The target is the N-terminal domain-containing protein of the bacterial PadR transcription regulator family: MKETRIGEFEEVILIITGILGEQAYAYRIAEEFEAQTGRAVSIGATHSTLTRLEDKGFLDSKMGKATAERGGRRKRIYTITASGKRVLQNSLDFKMSLWKQYPKLVVR

The starting binder is a nanobody: QVQLQESGGGLVQAGGSLRLSCAASGSIGFIYLMGWYRQAPGKEREFVAAISILGRTGYRDSVKGRFTISRDNAKNTVYLQMNSLKPEDTAVYYCAALVYGGGGYSAYWGQGTQVTVSS

Backbone model:
Amino acid sequence: MKETRIGEFEEVILIITGILGEQAYAYRIAEEFEAQTGRAVSIGATHSTLTRLEDKGFLDSKMGKATAERGGRRKRIYTITASGKRVLQNSLDFKMSLWKQYPKLVVR
Amino acid sequence: QVQLQESGGGLVQAGGSLRLSCAASGSIGFIYLMGWYRQAPGKEREFVAAISILGRTGYRDSVKGRFTISRDNAKNTVYLQMNSLKPEDTAVYYCAALVYGGGGYSAYWGQGTQVTVSS
């Protein structure tokens, strides 16, 4: 019934994490955030947000394989949990519900 | 800024079909929702259908089962397949989008496309 809330930035990061799938490491998420929104975000802010989402139970993470792209270093890969999918779906359903009710208030 | 351009409207006989398209262009940003509203003469604008970036759809009850919304995220385009059209579906259909960017949400509207269903 009651859901842990997520902020606006957390929500976008969570969606991007889901889109990236097995490529969802912090640098790639930040890069994709800028590509999708037109706003840069620091790796530090991204990592902070990913940690917070993991602490809330909306993400899990594992160390991934080493790649030449990162100089052979392993990177932490994030995956949306069932709880994360639910909170995200509820948030989008809420936005859609408002959109349905108040079309005259949707401007610009 | 986002510009929305509708196409596919026209005149069709009752029972027929039309497919509306709406393409987003410009400085697009992160499009959370795209959808369709309609307004018949003398009536208020009403919701028809919407689709989220994750593919979840919502419909007005009176069109559910007859209309199908879909989205091509690569093309930033939304489609509305309208089957089993009735005269009461006659309206100007407007595309709308909810966009996240620049630190907030903004909504954009197209200019509308006329759909006329004759008996």

The site is largely helical, with hydrophobic target residues such as Ile15, Leu92, Met96 and Trp99 among charged ones such as Glu8, Glu11 and Lys95. All structures and outcomes here come from computation, not measurement. Numbering runs sequentially along each chain, without an antibody scheme. Substitutions are always in the binder, and the parent is the best design so far.

## Variant 1

Q: Binder Leu54 in CDR2 rests against target Leu88 and Leu92, while binder Tyr108 has no steady contact. What happens to binding with p.Leu54Trp + p.Tyr108Gln?

A: Predicted binding deteriorates, and the parent stays. No reliable pose emerges, so contacts cannot explain the loss.

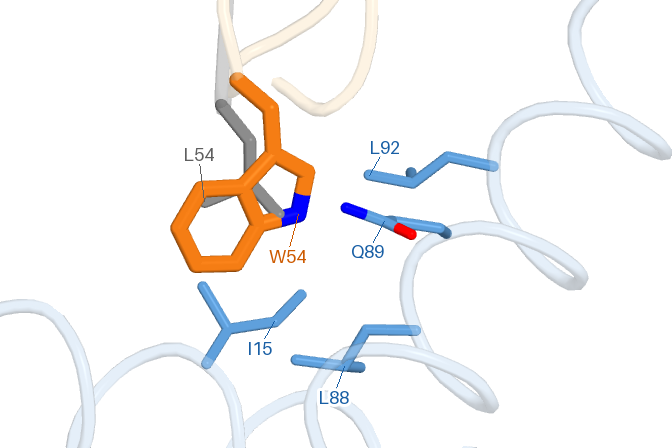
Binder p.Leu54Trp (old side chain gray, new orange) is shown with target Leu88 and Leu92 (blue). In every panel, a dashed line is a polar contact in that particular model; the description keeps to bonds found in a majority of the models.

## Variant 2

Q: In CDR3, Ala97 grazes target Trp99, and binder Tyr105 lies against target Glu8 and Lys95. Does binding get worse or better with p.Ala97Trp + p.Tyr105His?

A: Neither, in the prediction, so the parent stays. The histidine gives up target Lys95 but hydrogen-bonds to Glu8, perhaps an even trade.

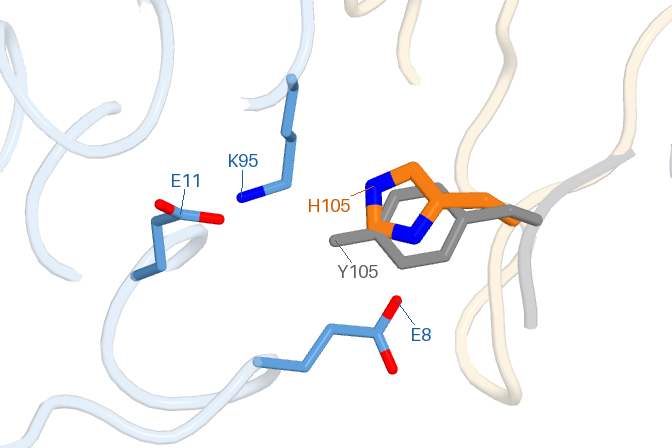
Binder p.Tyr105His is shown with target Glu8, Glu11 and Lys95.

## Variant 3

Q: Binder Ser52 and Gly58 skim the helix around target Met96, and binder Tyr100 contacts target Glu8, Val12 and Thr37. Does p.Ser52Ile + p.Gly58Lys + p.Tyr100Lys weaken or strengthen the grip?

A: It greatly weakens the predicted grip and is dropped. With no dependable pose, no single substitution can be blamed.

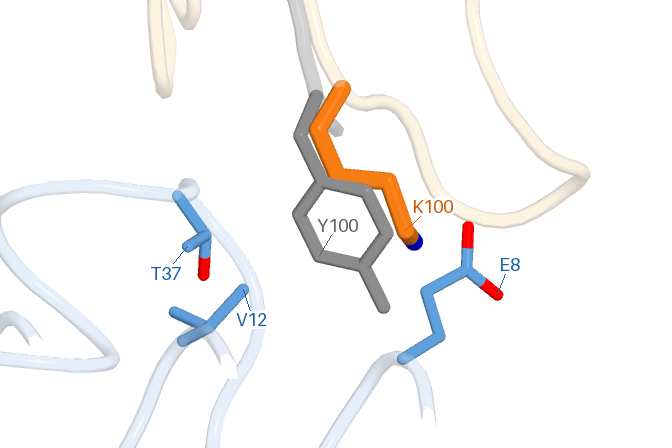
Binder p.Tyr100Lys is overlaid on the parent's pose beside target Glu8, Val12 and Thr37.

## Variant 4

Q: Binder Leu98 leans on target Trp99, and binder Tyr100 on target Glu8, Val12 and Thr37. Does p.Leu98Trp + p.Tyr100Asn retain, exceed or fall short of the parent's binding?

A: It retains the predicted binding and is not adopted. The asparagine makes little contact, but the larger ring on target Trp99, or a new backbone hydrogen bond from binder Gly29 to target Gln36, may compensate.

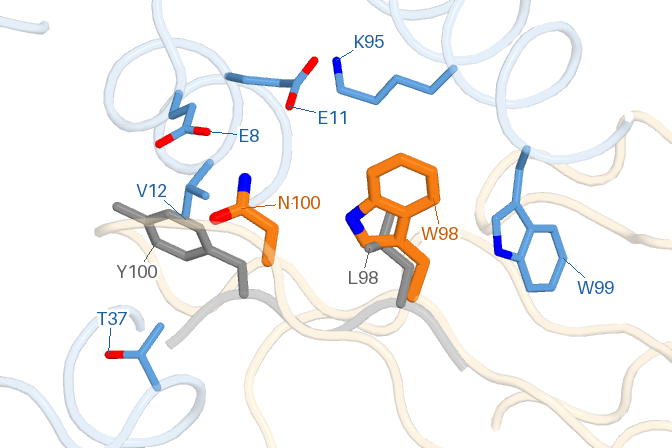
Binder p.Leu98Trp + p.Tyr100Asn is shown with target Glu8, Val12 and Trp99.

## Variant 5

Q: Phe30 in CDR1 touches target Ile15 and Gln36, sharing a backbone hydrogen bond with the latter. Would p.Phe30Leu help or hurt?

A: It is predicted to help, and becomes the parent. Leucine keeps those contacts, and binder Tyr100 gains a hydrogen bond to target Glu8. A smaller hydrophobic side chain may fit more comfortably.

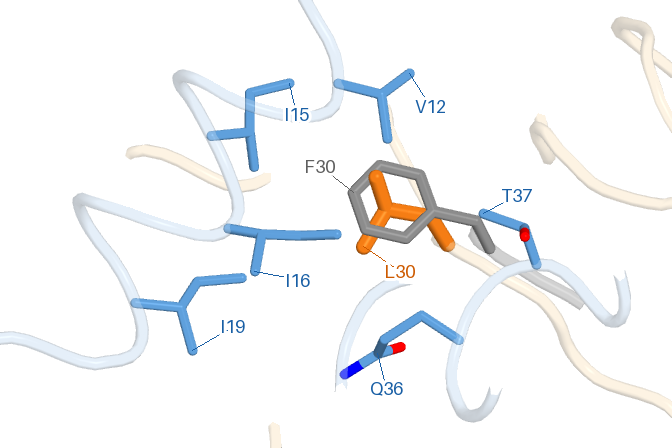
Binder p.Phe30Leu is shown with target Ile15 and Gln36.

## Variant 6

Q: Binder Leu54 meets target Leu88 and Leu92, while binder Tyr105 contacts target Glu8 and Lys95 and hydrogen-bonds to Glu11. Is p.Leu54Phe + p.Tyr105Lys likely to harm binding?

A: Yes, harm is predicted, and the parent stays. The phenylalanine trades target Leu92 for Ile15, and the lysine finds no steady partner. Binder Tyr32 and Tyr100 also lose hydrogen bonds to the target glutamates, which may contribute.

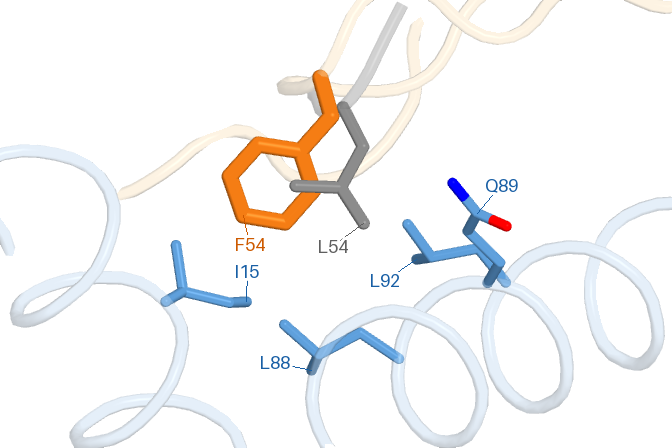
Binder p.Leu54Phe is shown with target Ile15, Leu88 and Leu92.

## Variant 7

Q: Binder Gly29 grazes target Gln36, binder Leu54 meets target Leu88 and Leu92, and binder Tyr100 hydrogen-bonds to target Glu8 and Arg39. What happens with p.Gly29Asn + p.Leu54Phe + p.Tyr100Arg?

A: Predicted binding deteriorates sharply, and the set is dropped. Arginine might repel target Arg39, but the pose is too uncertain to tell.

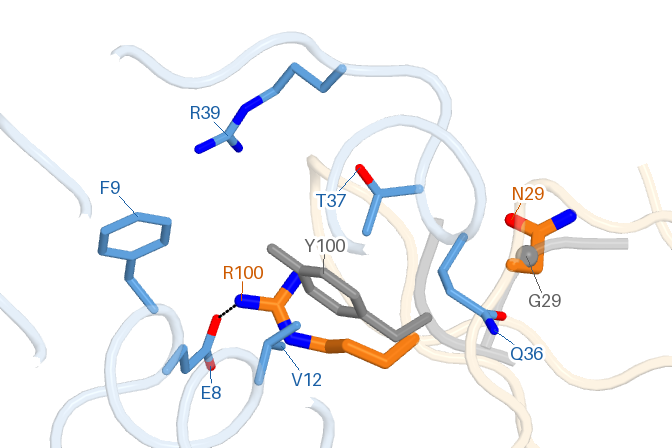
Binder p.Gly29Asn + p.Tyr100Arg is shown with target Glu8, Gln36 and Arg39.

## Variant 8

Q: Binder Leu30 sits against target Ile15 and Gln36. Does binding get worse or better with p.Leu30Asn?

A: Far worse, by prediction, so leucine stays. No trustworthy pose results. Asparagine is similar in size but polar, which suggests that this spot needs hydrophobic contact.

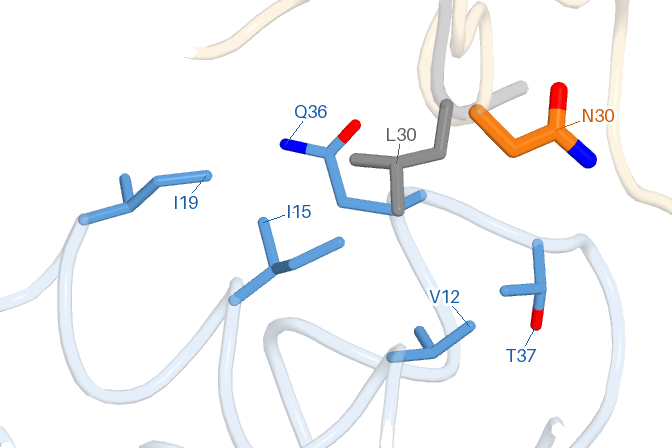
Binder p.Leu30Asn is shown with target Ile15, Ile19 and Gln36.

## Variant 9

Q: In CDR1, Leu30 touches target Ile15, binder Tyr32 hydrogen-bonds to target Glu11, and binder Leu33 contacts target Lys95, Met96 and Trp99. Does p.Leu30Met + p.Tyr32Asn + p.Leu33Glu weaken or strengthen the grip?

A: It severely weakens the modelled grip and is dropped. The binder cannot be placed reliably, though burying a charge at position 33 is one plausible cost.

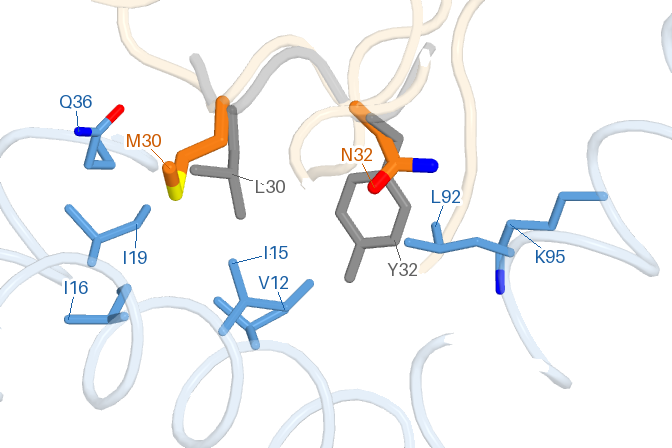
Binder p.Leu30Met + p.Tyr32Asn is overlaid on the parent's pose beside target Ile15, Gln36 and Leu92.

## Variant 10

Q: Binder Leu33 nestles among target Lys95, Met96 and Trp99. Does p.Leu33Asn retain, exceed or fall short of the parent's binding?

A: It is predicted to fall short, so leucine stays. Asparagine keeps only target Trp99, probably being too polar for this patch.

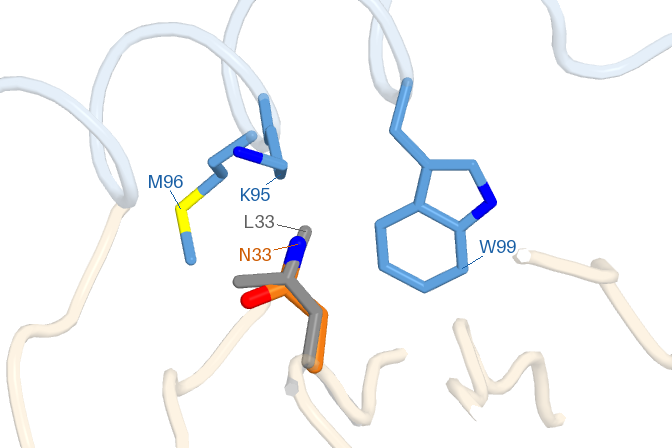
Binder p.Leu33Asn is shown with target Lys95, Met96 and Trp99.

## Variant 11

Q: Arg56 in CDR2 touches target Gln89 and forms a salt bridge with target Asp93. Would p.Arg56Ser help or hurt?

A: Neither, as computed, and the parent stays. Serine only brushes the target, so the salt bridge appears dispensable.

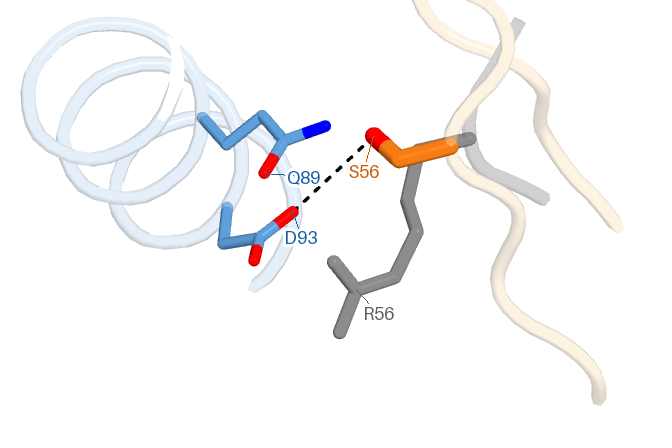
Binder p.Arg56Ser is shown with target Gln89 and Asp93.

## Variant 12

Q: Gly35 in CDR1 has no steady contact, and Gly102 in CDR3 shares a backbone hydrogen bond with target Thr37. Is p.Gly35Tyr + p.Gly102Arg likely to harm binding?

A: No, a benefit is predicted, and both carry forward. The tyrosine takes over packing against target Trp99 from binder Tyr37. The arginine keeps the backbone bond and adds a hydrogen bond to target Gly38. Either could supply the gain.

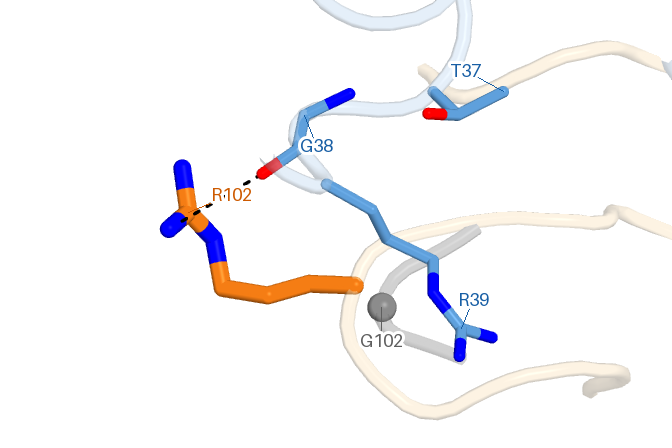
Binder p.Gly102Arg is shown with target Thr37, Gly38 and Arg39.

## Variant 13

Q: Binder Gly29 skims target Gln36, and binder Gly58 skims target Met96 and Lys100. What happens with p.Gly29Phe + p.Gly58Ala?

A: Predicted binding stays level, and the parent remains. Binder Ile28 gains contact with target Thr37 and Gly38, but neither new side chain engages much, perhaps explaining the tie.

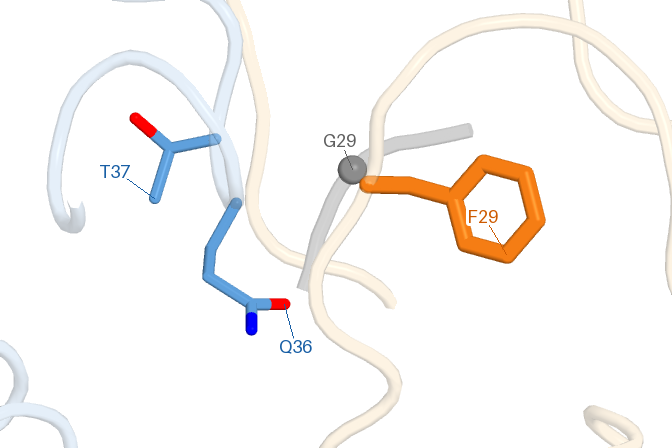
Binder p.Gly29Phe is shown with target Gln36 and Thr37.

## Variant 14

Q: Binder Tyr35 lies against target Trp99. Does binding get worse or better with p.Tyr35Leu?

A: Better, by prediction, and this becomes the parent. Leucine touches the same tryptophan, so the contacts do not explain the gain, although it may ease crowding.

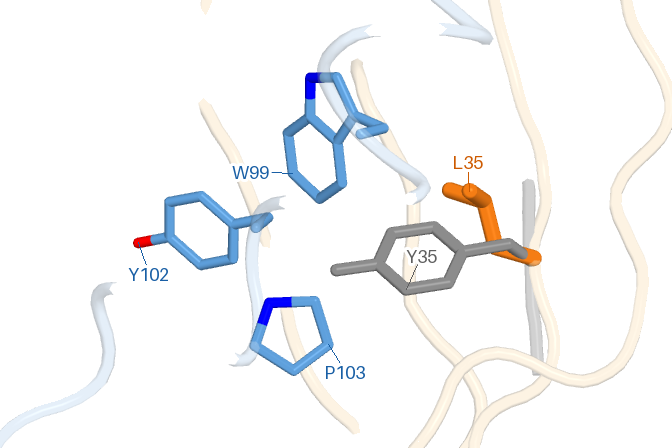
Binder p.Tyr35Leu is shown with target Trp99, Tyr102 and Pro103.

## Variant 15

Q: Binder Tyr32 hydrogen-bonds to target Glu11 and contacts Ile15, Leu92 and Lys95. Binder Leu35 and Ala107 touch target Trp99. Does p.Tyr32Leu + p.Leu35Gly + p.Ala107Asn retain, exceed or fall short of the parent's binding?

A: It is predicted to exceed it, and all carry forward. Binder Leu32 keeps only target Leu92, and the glycine contributes little contact. However, binder Asn107 hydrogen-bonds to target Trp99, and binder Tyr37 settles against target Trp99, Val106 and Val107. These gains may outweigh the losses, though no substitution is isolated.

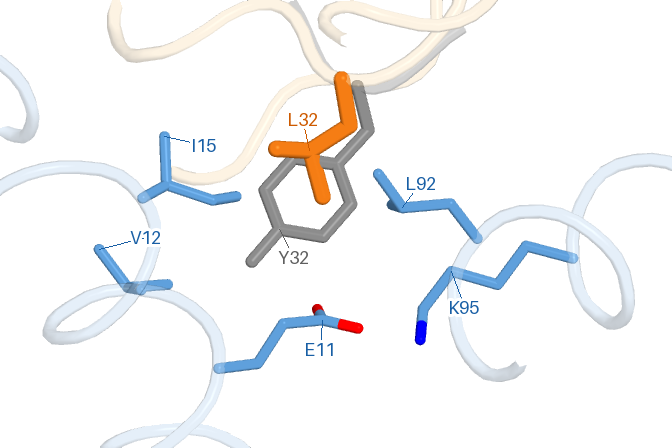
Binder p.Tyr32Leu is shown with target Glu11, Ile15 and Leu92.

## Variant 16

Q: In CDR3, Ala96 touches target Trp99, while binder Asn107 hydrogen-bonds to it. Would p.Ala96Trp + p.Asn107Met help or hurt?

A: It is expected to hurt, and is dropped. Methionine touches target Trp99 without the hydrogen bond, and the new tryptophan finds no steady contact. Binder Leu33 and Tyr37 lose their packing against target Trp99, suggesting crowding.

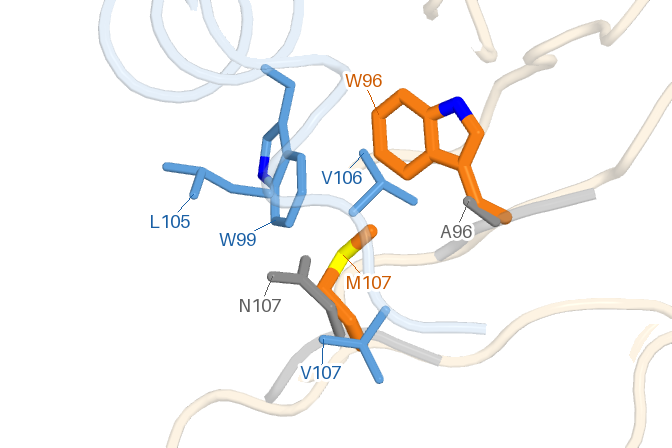
Binder p.Ala96Trp + p.Asn107Met is shown with target Trp99, Val106 and Val107.

## Variant 17

Q: Binder Met34 grazes target Trp99. Binder Tyr100 hydrogen-bonds to target Glu8 and contacts Val12, Phe33, Thr37 and Arg39. Is p.Met34Val + p.Tyr100Leu likely to harm binding?

A: Yes, a large loss is predicted, and the parent stays. The leucine keeps only target Val12, and hydrogen bonds to the backbones of target Gln36 and Val107 disappear. Losing the tyrosine is a plausible cause, though the valine may contribute.

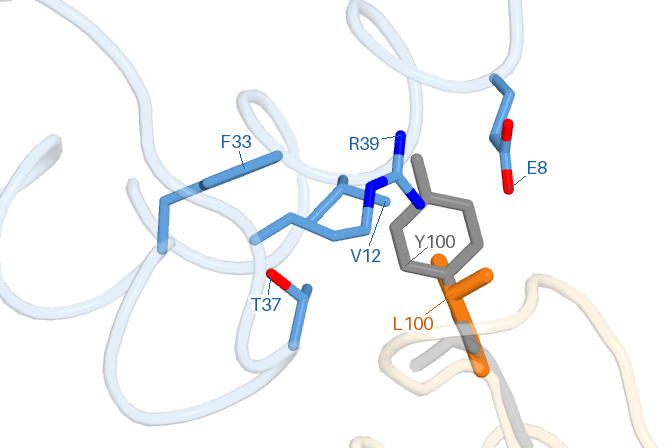
Binder p.Tyr100Leu is shown with target Glu8, Val12 and Phe33.

## What the predictions favor

The best design overall is variant 15: QVQLQESGGGLVQAGGSLRLSCAASGSIGLILLMGWYRQAPGKEREFVAAISILGRTGYRDSVKGRFTISRDNAKNTVYLQMNSLKPEDTAVYYCAALVYGRGGYSNYWGQGTQVTVSS

It differs from the start by p.Phe30Leu + p.Tyr32Leu + p.Gly102Arg + p.Ala107Asn and is predicted to bind far better, with a confidently modelled interface.

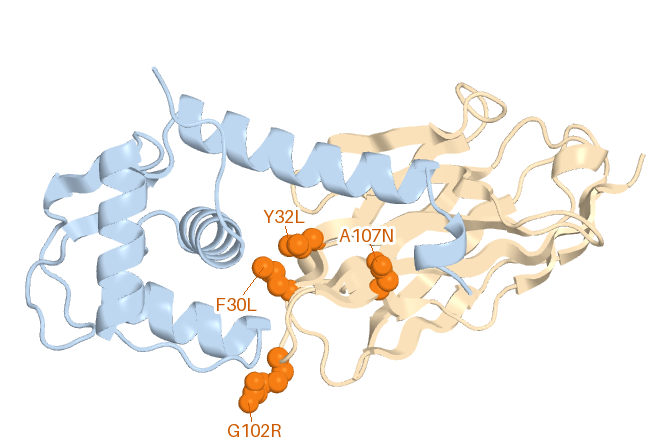
The final complex shows the target in pale blue, the binder in pale orange and the side chains that differ from the start as orange spheres.

The predictions favor leucine at binder position 30, against target Ile15, and at 33, against target Met96 and Trp99. Around that tryptophan they favor a snug arrangement of binder Tyr37, small Ala96 and hydrogen-bonding Asn107. At position 35 leucine beats tyrosine, though the best design has glycine.

Combined substitutions suggest, less directly, keeping binder Leu54 against the target's leucines and binder Tyr100 and Tyr105 at its glutamates, where tyrosine offers both packing and a hydrogen bond. Binder Leu32 and Arg102 belong to favored combinations, while the Arg56 salt bridge appears optional.

The predictions disfavor polar side chains at 30 and 33 and, in the combinations tried, aromatic bulk at 54 or 96. Replacing binder Tyr100 is risky, since every such variant ranks far worse except the one pairing asparagine there with tryptophan at 98.